# Side-chain replacements in a nanobody designed against a plasmid stabilization protein

Target, a plasmid stabilization protein: MLKYFLHPAAEKELSRIPLKEQGRIIEKLQELCRFSHPLQHQKVIKLGGKEYEEFRLRVGDYRIKFIFRKPSFIFITHVQHRQVGY

Starting nanobody: QVQLQESGGGLVQAGGSLTLSCAVSGLTSSINALGWFRQAPGKEREFVAAIIKILDFTYYTDSVKGRFTISRDNAKNTVFLQMNSLKPEDTAVYYCAAITNTKGAFLLGREDYNYWGQGTQVTVSS

The predicted pose of the binder on its target:
């Protein structure tokens, strides 16, 4: 099963989002963690990257960027609204 | 179960240095992150520094960046806080804390740290 940690910058971004949407994002992250690999989730896509395997999870209007460290760690780097970018 | 024991606290003059140690025992393979918090008299316990074990990622609160360094020795199951250029405002009880077996975790708040040491006093005199 996957486990996630938030980079402090992503933690701050999440805290600025309305509480209802924060809860929805946490629920989707917990749903993602029921898998053994990020690409098993329908809303996850792989992004480019030379140094790390980088991915993005879509939750409504939000995009959650993360790195995957085998075998089970997800490091959340950004939580951003779609109209801000990525 | 995880047990945490801090040591290395004491009295030091401003500008001085001190190294805190946290001995970690018990089910140490379950630990995902280790951190240091501090509590000054009359204040809430606040985040100082953390290390995520598998990522070797370190993070520091702004007031200690460049002065404090968190590190660990895997062979001895020990985490350290090297404190340089100490100031009177660094005076506090310093706590070692650990995050174990969780689906997700926040580093900056104390709520996800589920094991704590008893604390070690650091006093910085002017």
């Amino acid at each position: 099963m996957l486990k996630y940690f938030l980079h402090p910058a992503a933690e701050k971004e999440l805290s600025r989002i309305p509480l209802k949407e924060q809860g929805r994002i946490i629920e989707k992250l917990q749903e993602l963690c029921r898998f053994s690999h990020p690409l098993q989730h329908q809303k996850v896509i792989k992004l480019g990257g030379k140094e790390y395997e980088e991915f993005r999870l879509r939750v409504g209007d939000y995009r959650i960027k993360f790195i995957f460290r085998k075998p089970s760690f997800i490091f959340i780097t950004h939580v951003q609204h779609r109209q801000v970018g990525y | 179960q995880v047990q945490l024991q801090e040591s290395g606290g004491g009295l030091v003059q401003a500008g001085g240095s001190l190294t805190l140690s946290c001995a970690v025992s018990g089910l140490t393979s379950s630990i995902n992150a280790l951190g240091w918090f501090r509590q000054a008299p009359g204040k809430e316990r606040e985040f100082v520094a953390a290390i995520i074990k598998i990522l070797d990622f370190t993070y520091y609160t702004d007031s200690v960046k460049g002065r404090f360094t968190i590190s660990r020795d895997n062979a001895k199951n020990t985490v350290f806080l090297q404190m340089n250029s100490l100031k009177p405002e660094d005076t506090a009880v310093y706590y070692c804390a650990a995050i174990t077996n969780t689906k997700g975790a926040f580093l900056l708040g104390r709520e996800d740290y589920n094991y704590w040491g008893q604390g070690t006093q650091v006093t910085v005199s002017s």

The site spans target strand residues K3, Y4, F5, L6, R69, F73 and F75, the loop residue H7, and a helical surface that includes P8, E11, K12, L14, I26 and Q30. The nanobody's CDR1 meets target F5, its CDR2 lies over the neighbouring aromatic patch, and its CDR3 runs along the strand to the helices. Numbering is sequential along each chain and follows no antibody scheme.

All structures and binding outcomes here come from prediction, and none from measurement. Each variant is made from and compared with the parent, the best design up to that point.

## CDR3 at the strand and helices, with neighbouring loops

The first variant combines I54V and F106I. In the parent, CDR2 residue I54 rests on target F73, while F106 of CDR3 sits among target L6, E11, L14 and I26. In comparison to the parent, this binder shows a predicted loss of affinity. No reliable complex emerges, so new contacts cannot be assigned. A branched isoleucine may fill the largely hydrophobic pocket less well than a phenyl ring, although both replacements remove bulk.

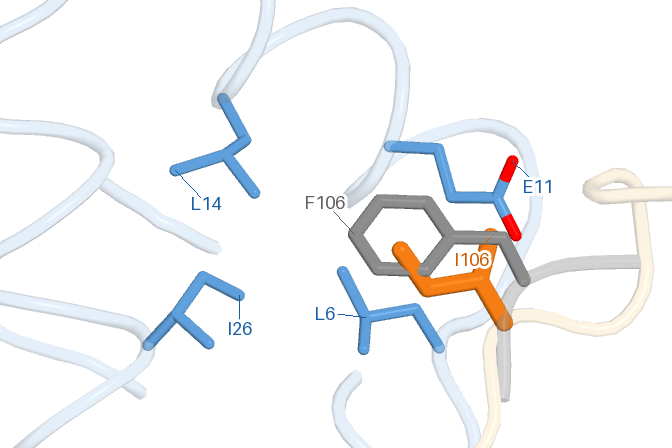
F106I beside target L6, E11, L14 and I26, with the old side chain in gray, the new one in orange and target residues in blue. Only one of the repeated predictions is pictured each time, with dashes for its possible hydrogen bonds; the text counts only contacts that most of the models share.

A33P, F57S and F106Q alter CDR1 at target F5, CDR2 at target H7, P8 and F75, and the CDR3 residue in the pocket. The variant behaves in the model as a severely compromised binder. Its position on the target is uncertain. Exchanging two aromatic rings for polar groups probably sacrifices hydrophobic burial, and proline may also strain CDR1.

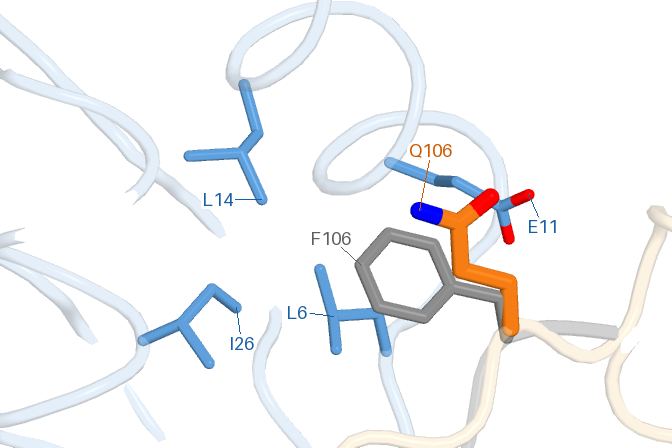
F106Q near target L6, E11, L14 and I26, with the variant superimposed on the parent's pose.

A105G and G109R both fall in CDR3. A105 hydrogen-bonds backbone to backbone with target Y4 and L6 and touches F5, whereas G109 only grazes target E11. Following these replacements, the target is expected to be bound better than by the parent, and both are carried forward. G105 gives up the F5 contact but keeps the backbone pairing, and R109 forms a backbone hydrogen bond to E11. Glycine may let the loop settle against the strand, or arginine may favor a useful loop shape; the two effects are not separated.

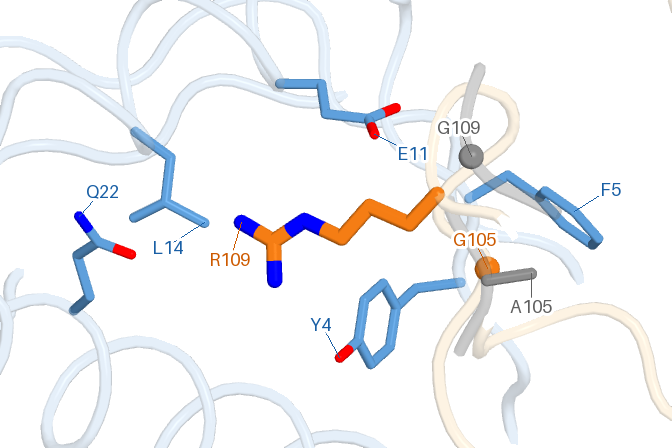
A105G and G109R with target Y4, F5, E11, L14 and Q22.

G105M and F106V change the glycine paired with target Y4 and L6 and the adjacent pocket residue. The model returns greatly impaired binding, without a dependable pose. Methionine may crowd the closely paired backbones, and valine is probably too short to fill the space between target L6, L14 and I26.

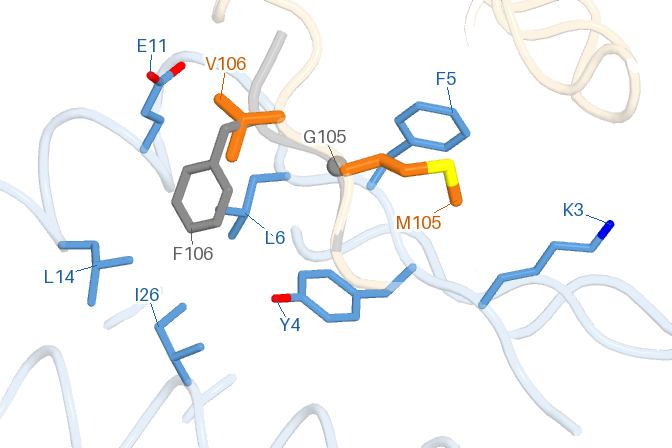
F106V and G105M with target K3, Y4, F5, L6, E11, L14 and I26.

Y59D, F106L and L108V all affect contacts with the target's helices. Besides F106 in its pocket, the parent has Y59 of CDR2 against target P8 and hydrogen-bonded to K12, and L108 against P8, E11 and K12, with a backbone hydrogen bond to E11. Relative to the parent, the binder shows a large computed loss of affinity. The complex cannot be modelled with confidence. Each new side chain is smaller, which suggests inadequate coverage of the helical surface.

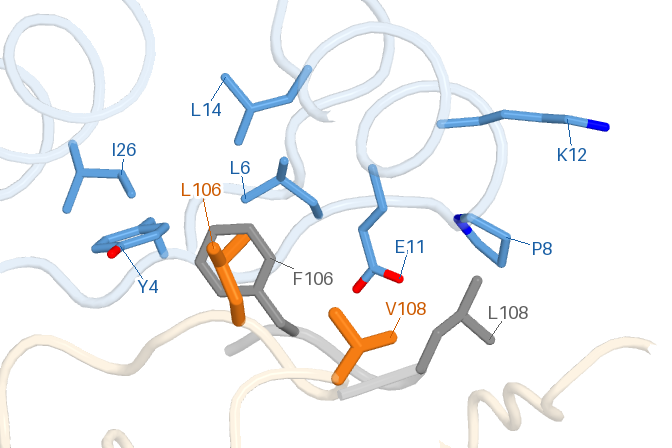
F106L and L108V with target Y4, L6, P8, E11, K12, L14 and I26.

## The aromatic patch and the CDR3 pocket

I54Y and L55F enlarge CDR2 residues that contact target F73 and, for L55, also R69 and F75. They come with R109S, at the backbone hydrogen bond to target E11. This variant is predicted to be a poorer binder. Y54 stays on F73 and F55 extends its reach to target I67 and I74, but binder I52 loses F73 and S109 merely brushes E11. The rings may displace their neighbour, or the missing hydrogen bond may outweigh the added surface.

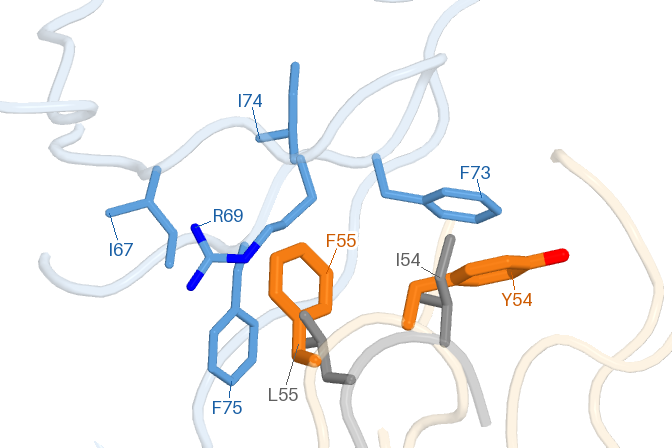
L55F and I54Y with target I67, R69, F73, I74 and F75.

G104S adds a side chain where CDR3 lightly touches target Y4, and F106Y adds a hydroxyl to the pocket ring. With these replacements, the target is expected to be bound less well than by the parent. S104 remains marginal and Y106 keeps the pocket contacts, yet binder L107 leaves target F5 and R109 loses its hydrogen bond to E11. Accommodating the hydroxyl, or losing glycine's flexibility, plausibly shifts the loop.

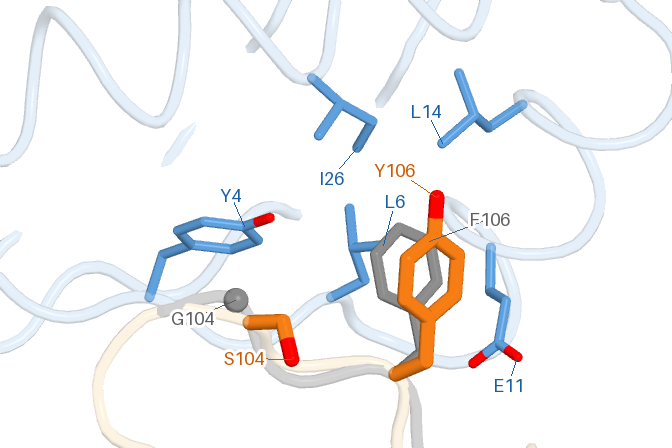
F106Y and G104S with target Y4, L6, E11, L14 and I26.

Y59Q and F106L replace the ring at target P8 and K12 and the ring in the pocket, this time leaving L108 intact. The prediction is for heavily impaired binding. Again no trustworthy pose is found. L108V is therefore not needed for such a loss, and hydrogen-bonding capacity at 59 with aliphatic bulk at 106 seems a poor substitute for the two rings.

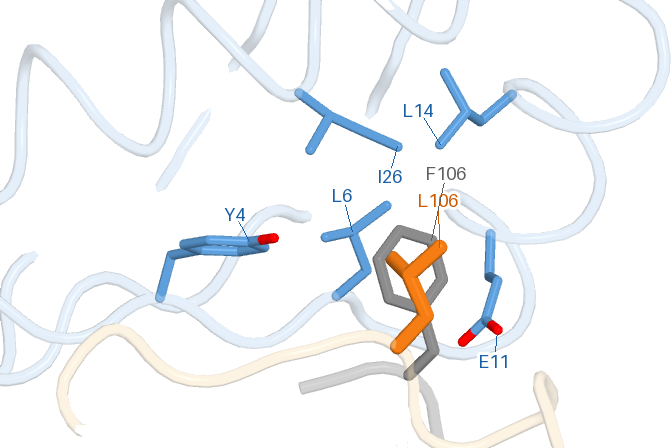
F106L with target Y4, L6, E11, L14 and I26.

## CDR1 at the strand and the edges of the site

N32D, I52V and G104W span all three loops. N32 touches target F5, I52 bridges target F5, F73 and F75, and G104 skims target Y4. Compared with the parent, the binder shows a drop in predicted affinity. D32 forms a salt bridge with target K3, W104 lies against target Y4 and Q30, and binder K103 gains a backbone hydrogen bond with Y4. However, V52 retains only F73, and R109 loses its bond to E11. Gains at the edge apparently fail to offset these losses.

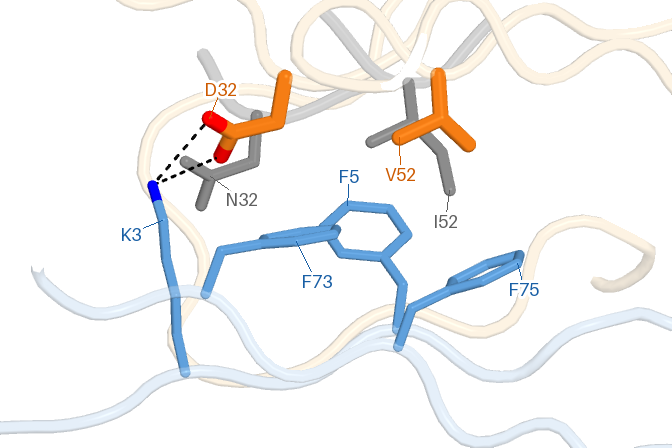
I52V and N32D with target K3, F5, F73 and F75.

N32D is next combined with L55I and K103S. Here the old residues contact target F5 (N32), R69, F73 and F75 (L55), and, faintly, Q30 (K103). The variant behaves computationally as an improved binder and becomes the parent. D32 again pairs with target K3, I55 keeps F73 and F75 but not R69, and S103 lies loosely by target K3, Y4 and C33. Binder T102 now reaches F5. The salt bridge, with I52 left intact, is a plausible contributor, though no replacement is isolated.

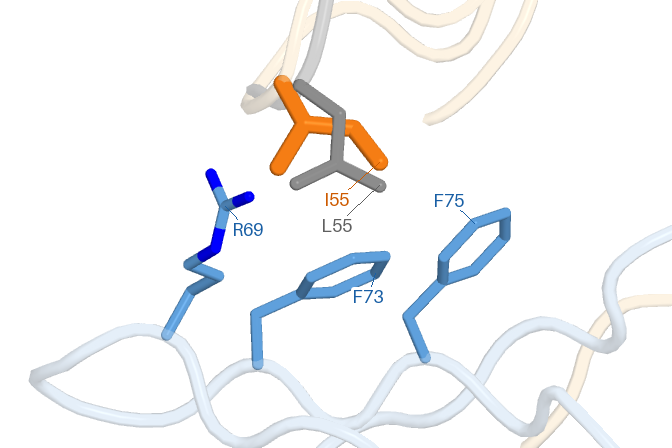
L55I with target R69, F73 and F75.

T102D, F106H and R109I alter CDR3 at target F5, in the pocket and at the E11 hydrogen bond, respectively. The target is then predicted to be held less tightly than by the parent. D102 makes no lasting contact, H106 keeps target L6 and E11 but loses L14 and I26, and I109 scarcely meets E11. The smaller, more polar imidazole appears ill suited to the hydrophobic part of the pocket, although all three positions lose interactions.

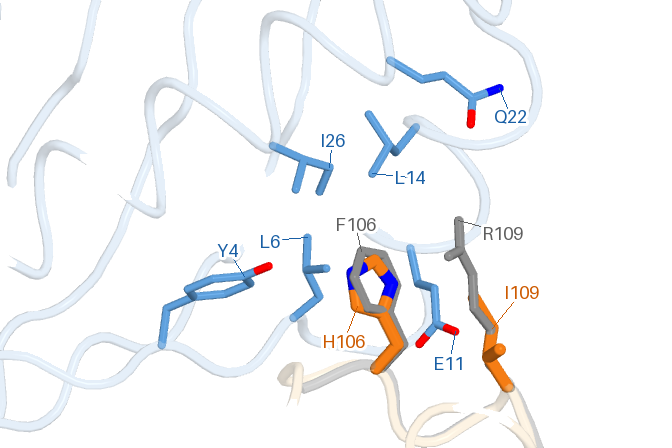
F106H and R109I with target Y4, L6, E11, L14, Q22 and I26.

D32P and A33L change the CDR1 residues on target F5, including the partner of K3, while F57Y modifies the ring over target H7, P8 and F75. The computed result is sharply impaired binding. P32 disengages, L33 stays on F5, and Y57 hydrogen-bonds to H7 but leaves P8. Binder I55 regains target R69, but Y59 and L108 lose K12, and L107 loses its backbone bond to E11. The cost probably reflects both the missing salt bridge and a looser fit along the helix.

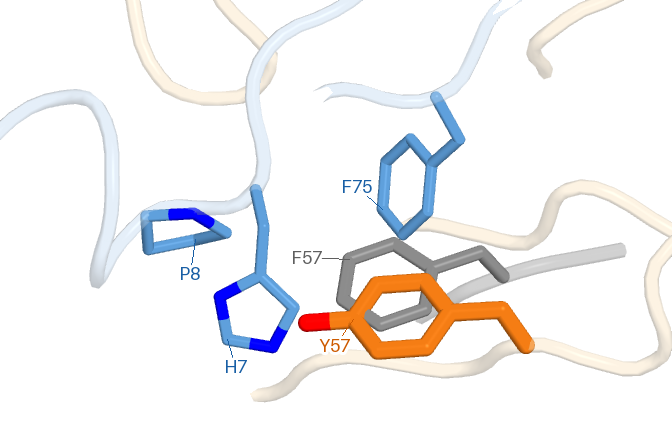
F57Y with target H7, P8 and F75.

D112S alone replaces a CDR3 residue that has no persistent contact with the target. In comparison to the parent, the binder shows a predicted gain in affinity, and the replacement is retained. S112 also stays clear of the target, while binder D32 fits more closely against K3 and I55 reaches R69. The gain belongs to this replacement, but its own contacts do not explain it; an indirect effect on loop shape or charge is possible.

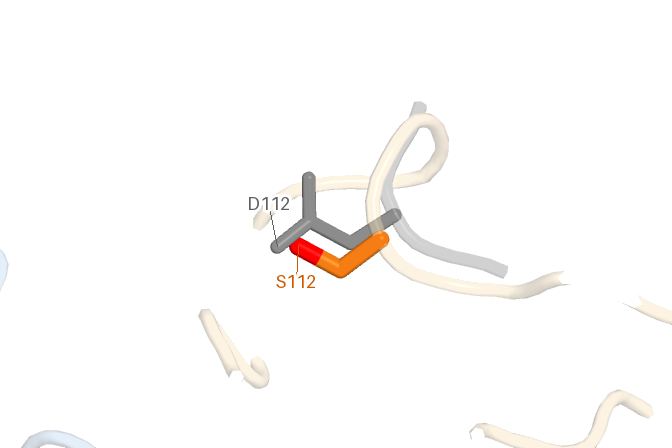
D112S, with no target residue near enough to be drawn.

I31V, T102P and E111G involve peripheral positions: I31 and E111 do not consistently touch the target, and T102 now only brushes target K3. The variant is modelled as a binder roughly equivalent to the parent, which is kept. V31 and G111 remain off the surface, and P102 is as marginal as threonine. These positions seem tolerant of this combination because little of the interface depends on them.

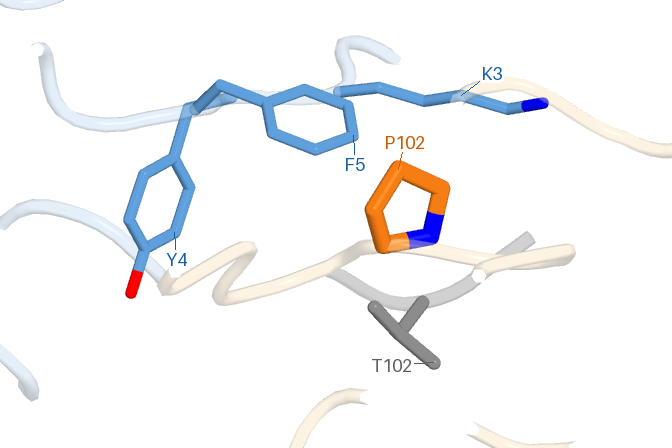
T102P with target K3, Y4 and F5.

## CDR2 and the contacts on either side

I55T changes the residue lying on target R69, F73 and F75, and L108P changes the one covering target P8, E11 and K12. Following these replacements, the target is expected to be bound far worse than by the parent. No credible arrangement of the complex is obtained. Threonine brings a hydroxyl to a hydrophobic patch, while proline lacks an amide hydrogen and probably disrupts the backbone bond from 108 to E11.

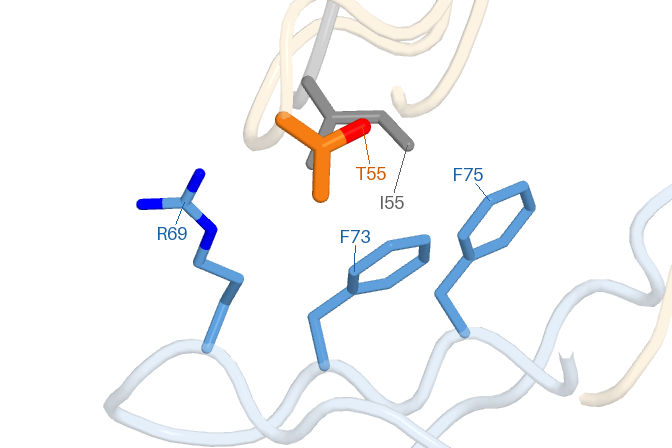
I55T with target R69, F73 and F75.

I52L and I54F keep both positions hydrophobic; I52 contacts target F5, F73 and F75, and I54 contacts F73. The model indicates impaired binding. Both new residues keep those partners, but binder I55 loses target R69, L107 loses P8 and L108 loses K12. Altered side-chain shape in CDR2 may tilt the nanobody enough to loosen distant contacts.

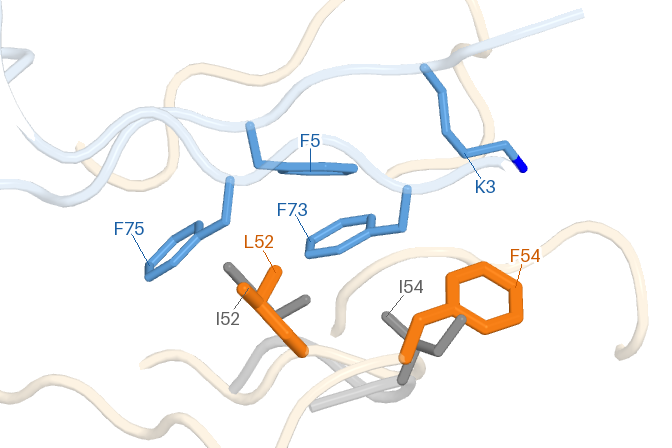
I52L and I54F with target K3, F5, F73 and F75.

D32S, I54V and Y59K affect the salt bridge to target K3, the contact with F73, and the interactions with P8 and K12, respectively. Against the parent, the binder shows a large loss of predicted affinity. S32 keeps only F5, V54 still touches F73, and K59 keeps P8 without bonding to K12. Binder L108 also loses K12, and both L108 and R109 lose their backbone bonds to E11. Repulsion between K59 and target K12 could compound the loss of the salt bridge.

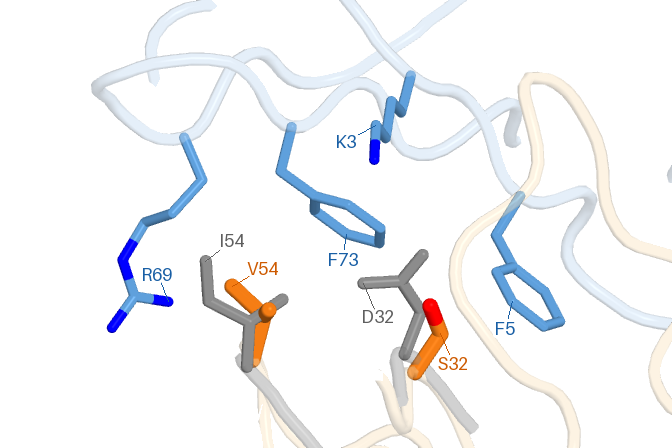
D32S and I54V with target K3, F5, R69 and F73.

D32Y and Y59D exchange the residue types facing target K3 and F5 on one side and P8 and K12 on the other. This variant is predicted to be a much weaker binder. Y32 keeps K3 and F5, with a hydrogen bond in place of the salt bridge. D59 touches P8 but does not pair with K12, while binder I55 loses R69 and R109 loses its bond to E11. Aspartate is probably too short to stand in for tyrosine at 59, despite its complementary charge.

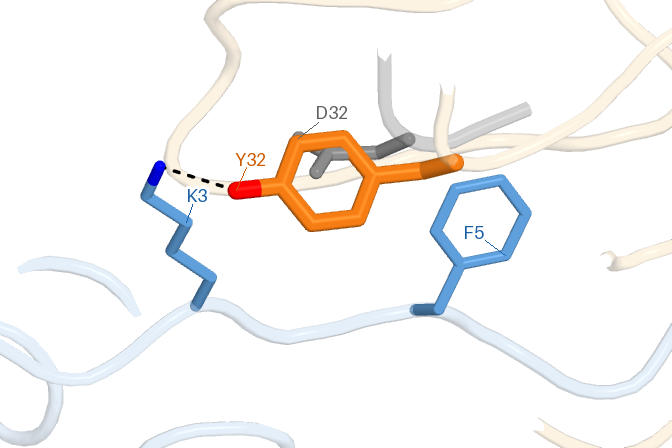
D32Y with target K3 and F5.

F57W alone enlarges the ring that contacts target H7, P8 and F75. With this replacement, the target is expected to be bound much less well than by the parent. W57 keeps F75 and reaches target I67 but abandons H7 and P8, and binder Y59 comes into contact with H7. The indole seems too large for the space phenylalanine occupies and turns away from the start of the helix.

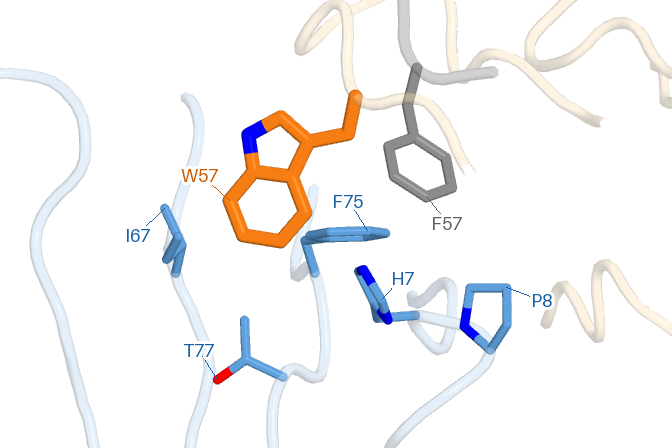
F57W with target H7, P8, I67, F75 and T77.

## The resulting interface

The best design carries N32D, L55I, K103S, A105G, G109R and D112S. It is predicted to bind far better than the starting nanobody, with a confidently modelled interface.

Final nanobody: QVQLQESGGGLVQAGGSLTLSCAVSGLTSSIDALGWFRQAPGKEREFVAAIIKIIDFTYYTDSVKGRFTISRDNAKNTVFLQMNSLKPEDTAVYYCAAITNTSGGFLLRRESYNYWGQGTQVTVSS

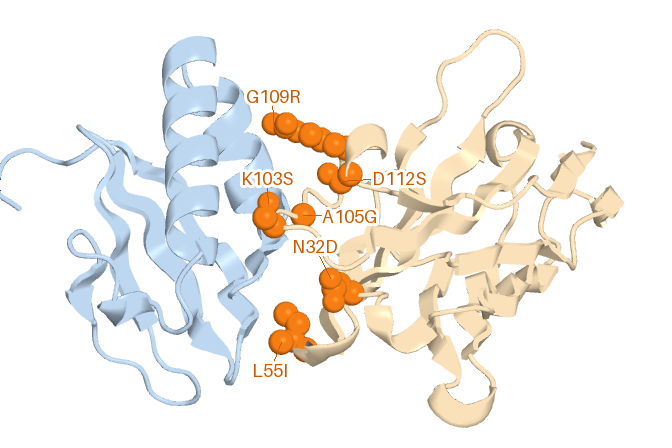
The final complex, with the target in pale blue, the binder in pale orange and side chains that differ from the start as orange spheres.

On CDR3, the predictions favor glycine at 105, paired with the backbone of target Y4 and L6, and phenylalanine at 106, among target Y4, L6, E11, L14 and I26. Every variant that replaces F106 fares worse, although each carries other changes. L107, L108 and R109 hold target E11 through backbone hydrogen bonds, with the leucines also covering P8. Serine is preferred to aspartate at 112, away from the contact surface.

Over target F5, F73 and F75, the predictions favor compact hydrophobic side chains: isoleucines at 52, 54 and 55, supported by A33 and I99. Phenylalanine at 57 suits target H7 and P8, tyrosine at 59 covers P8 while reaching K12, and aspartate at 32 complements target K3.

The predictions argue against tryptophan at 57 and, less directly because the changes come in combination, against smaller or more polar residues at 106, bulk at 104 and 105, added rings at 54 and 55, charged residues at 59, and proline at 32, 33 or 108. Extra peripheral contacts do not appear to repay a disturbed fit on the aromatic patch or along the helix at E11 and K12.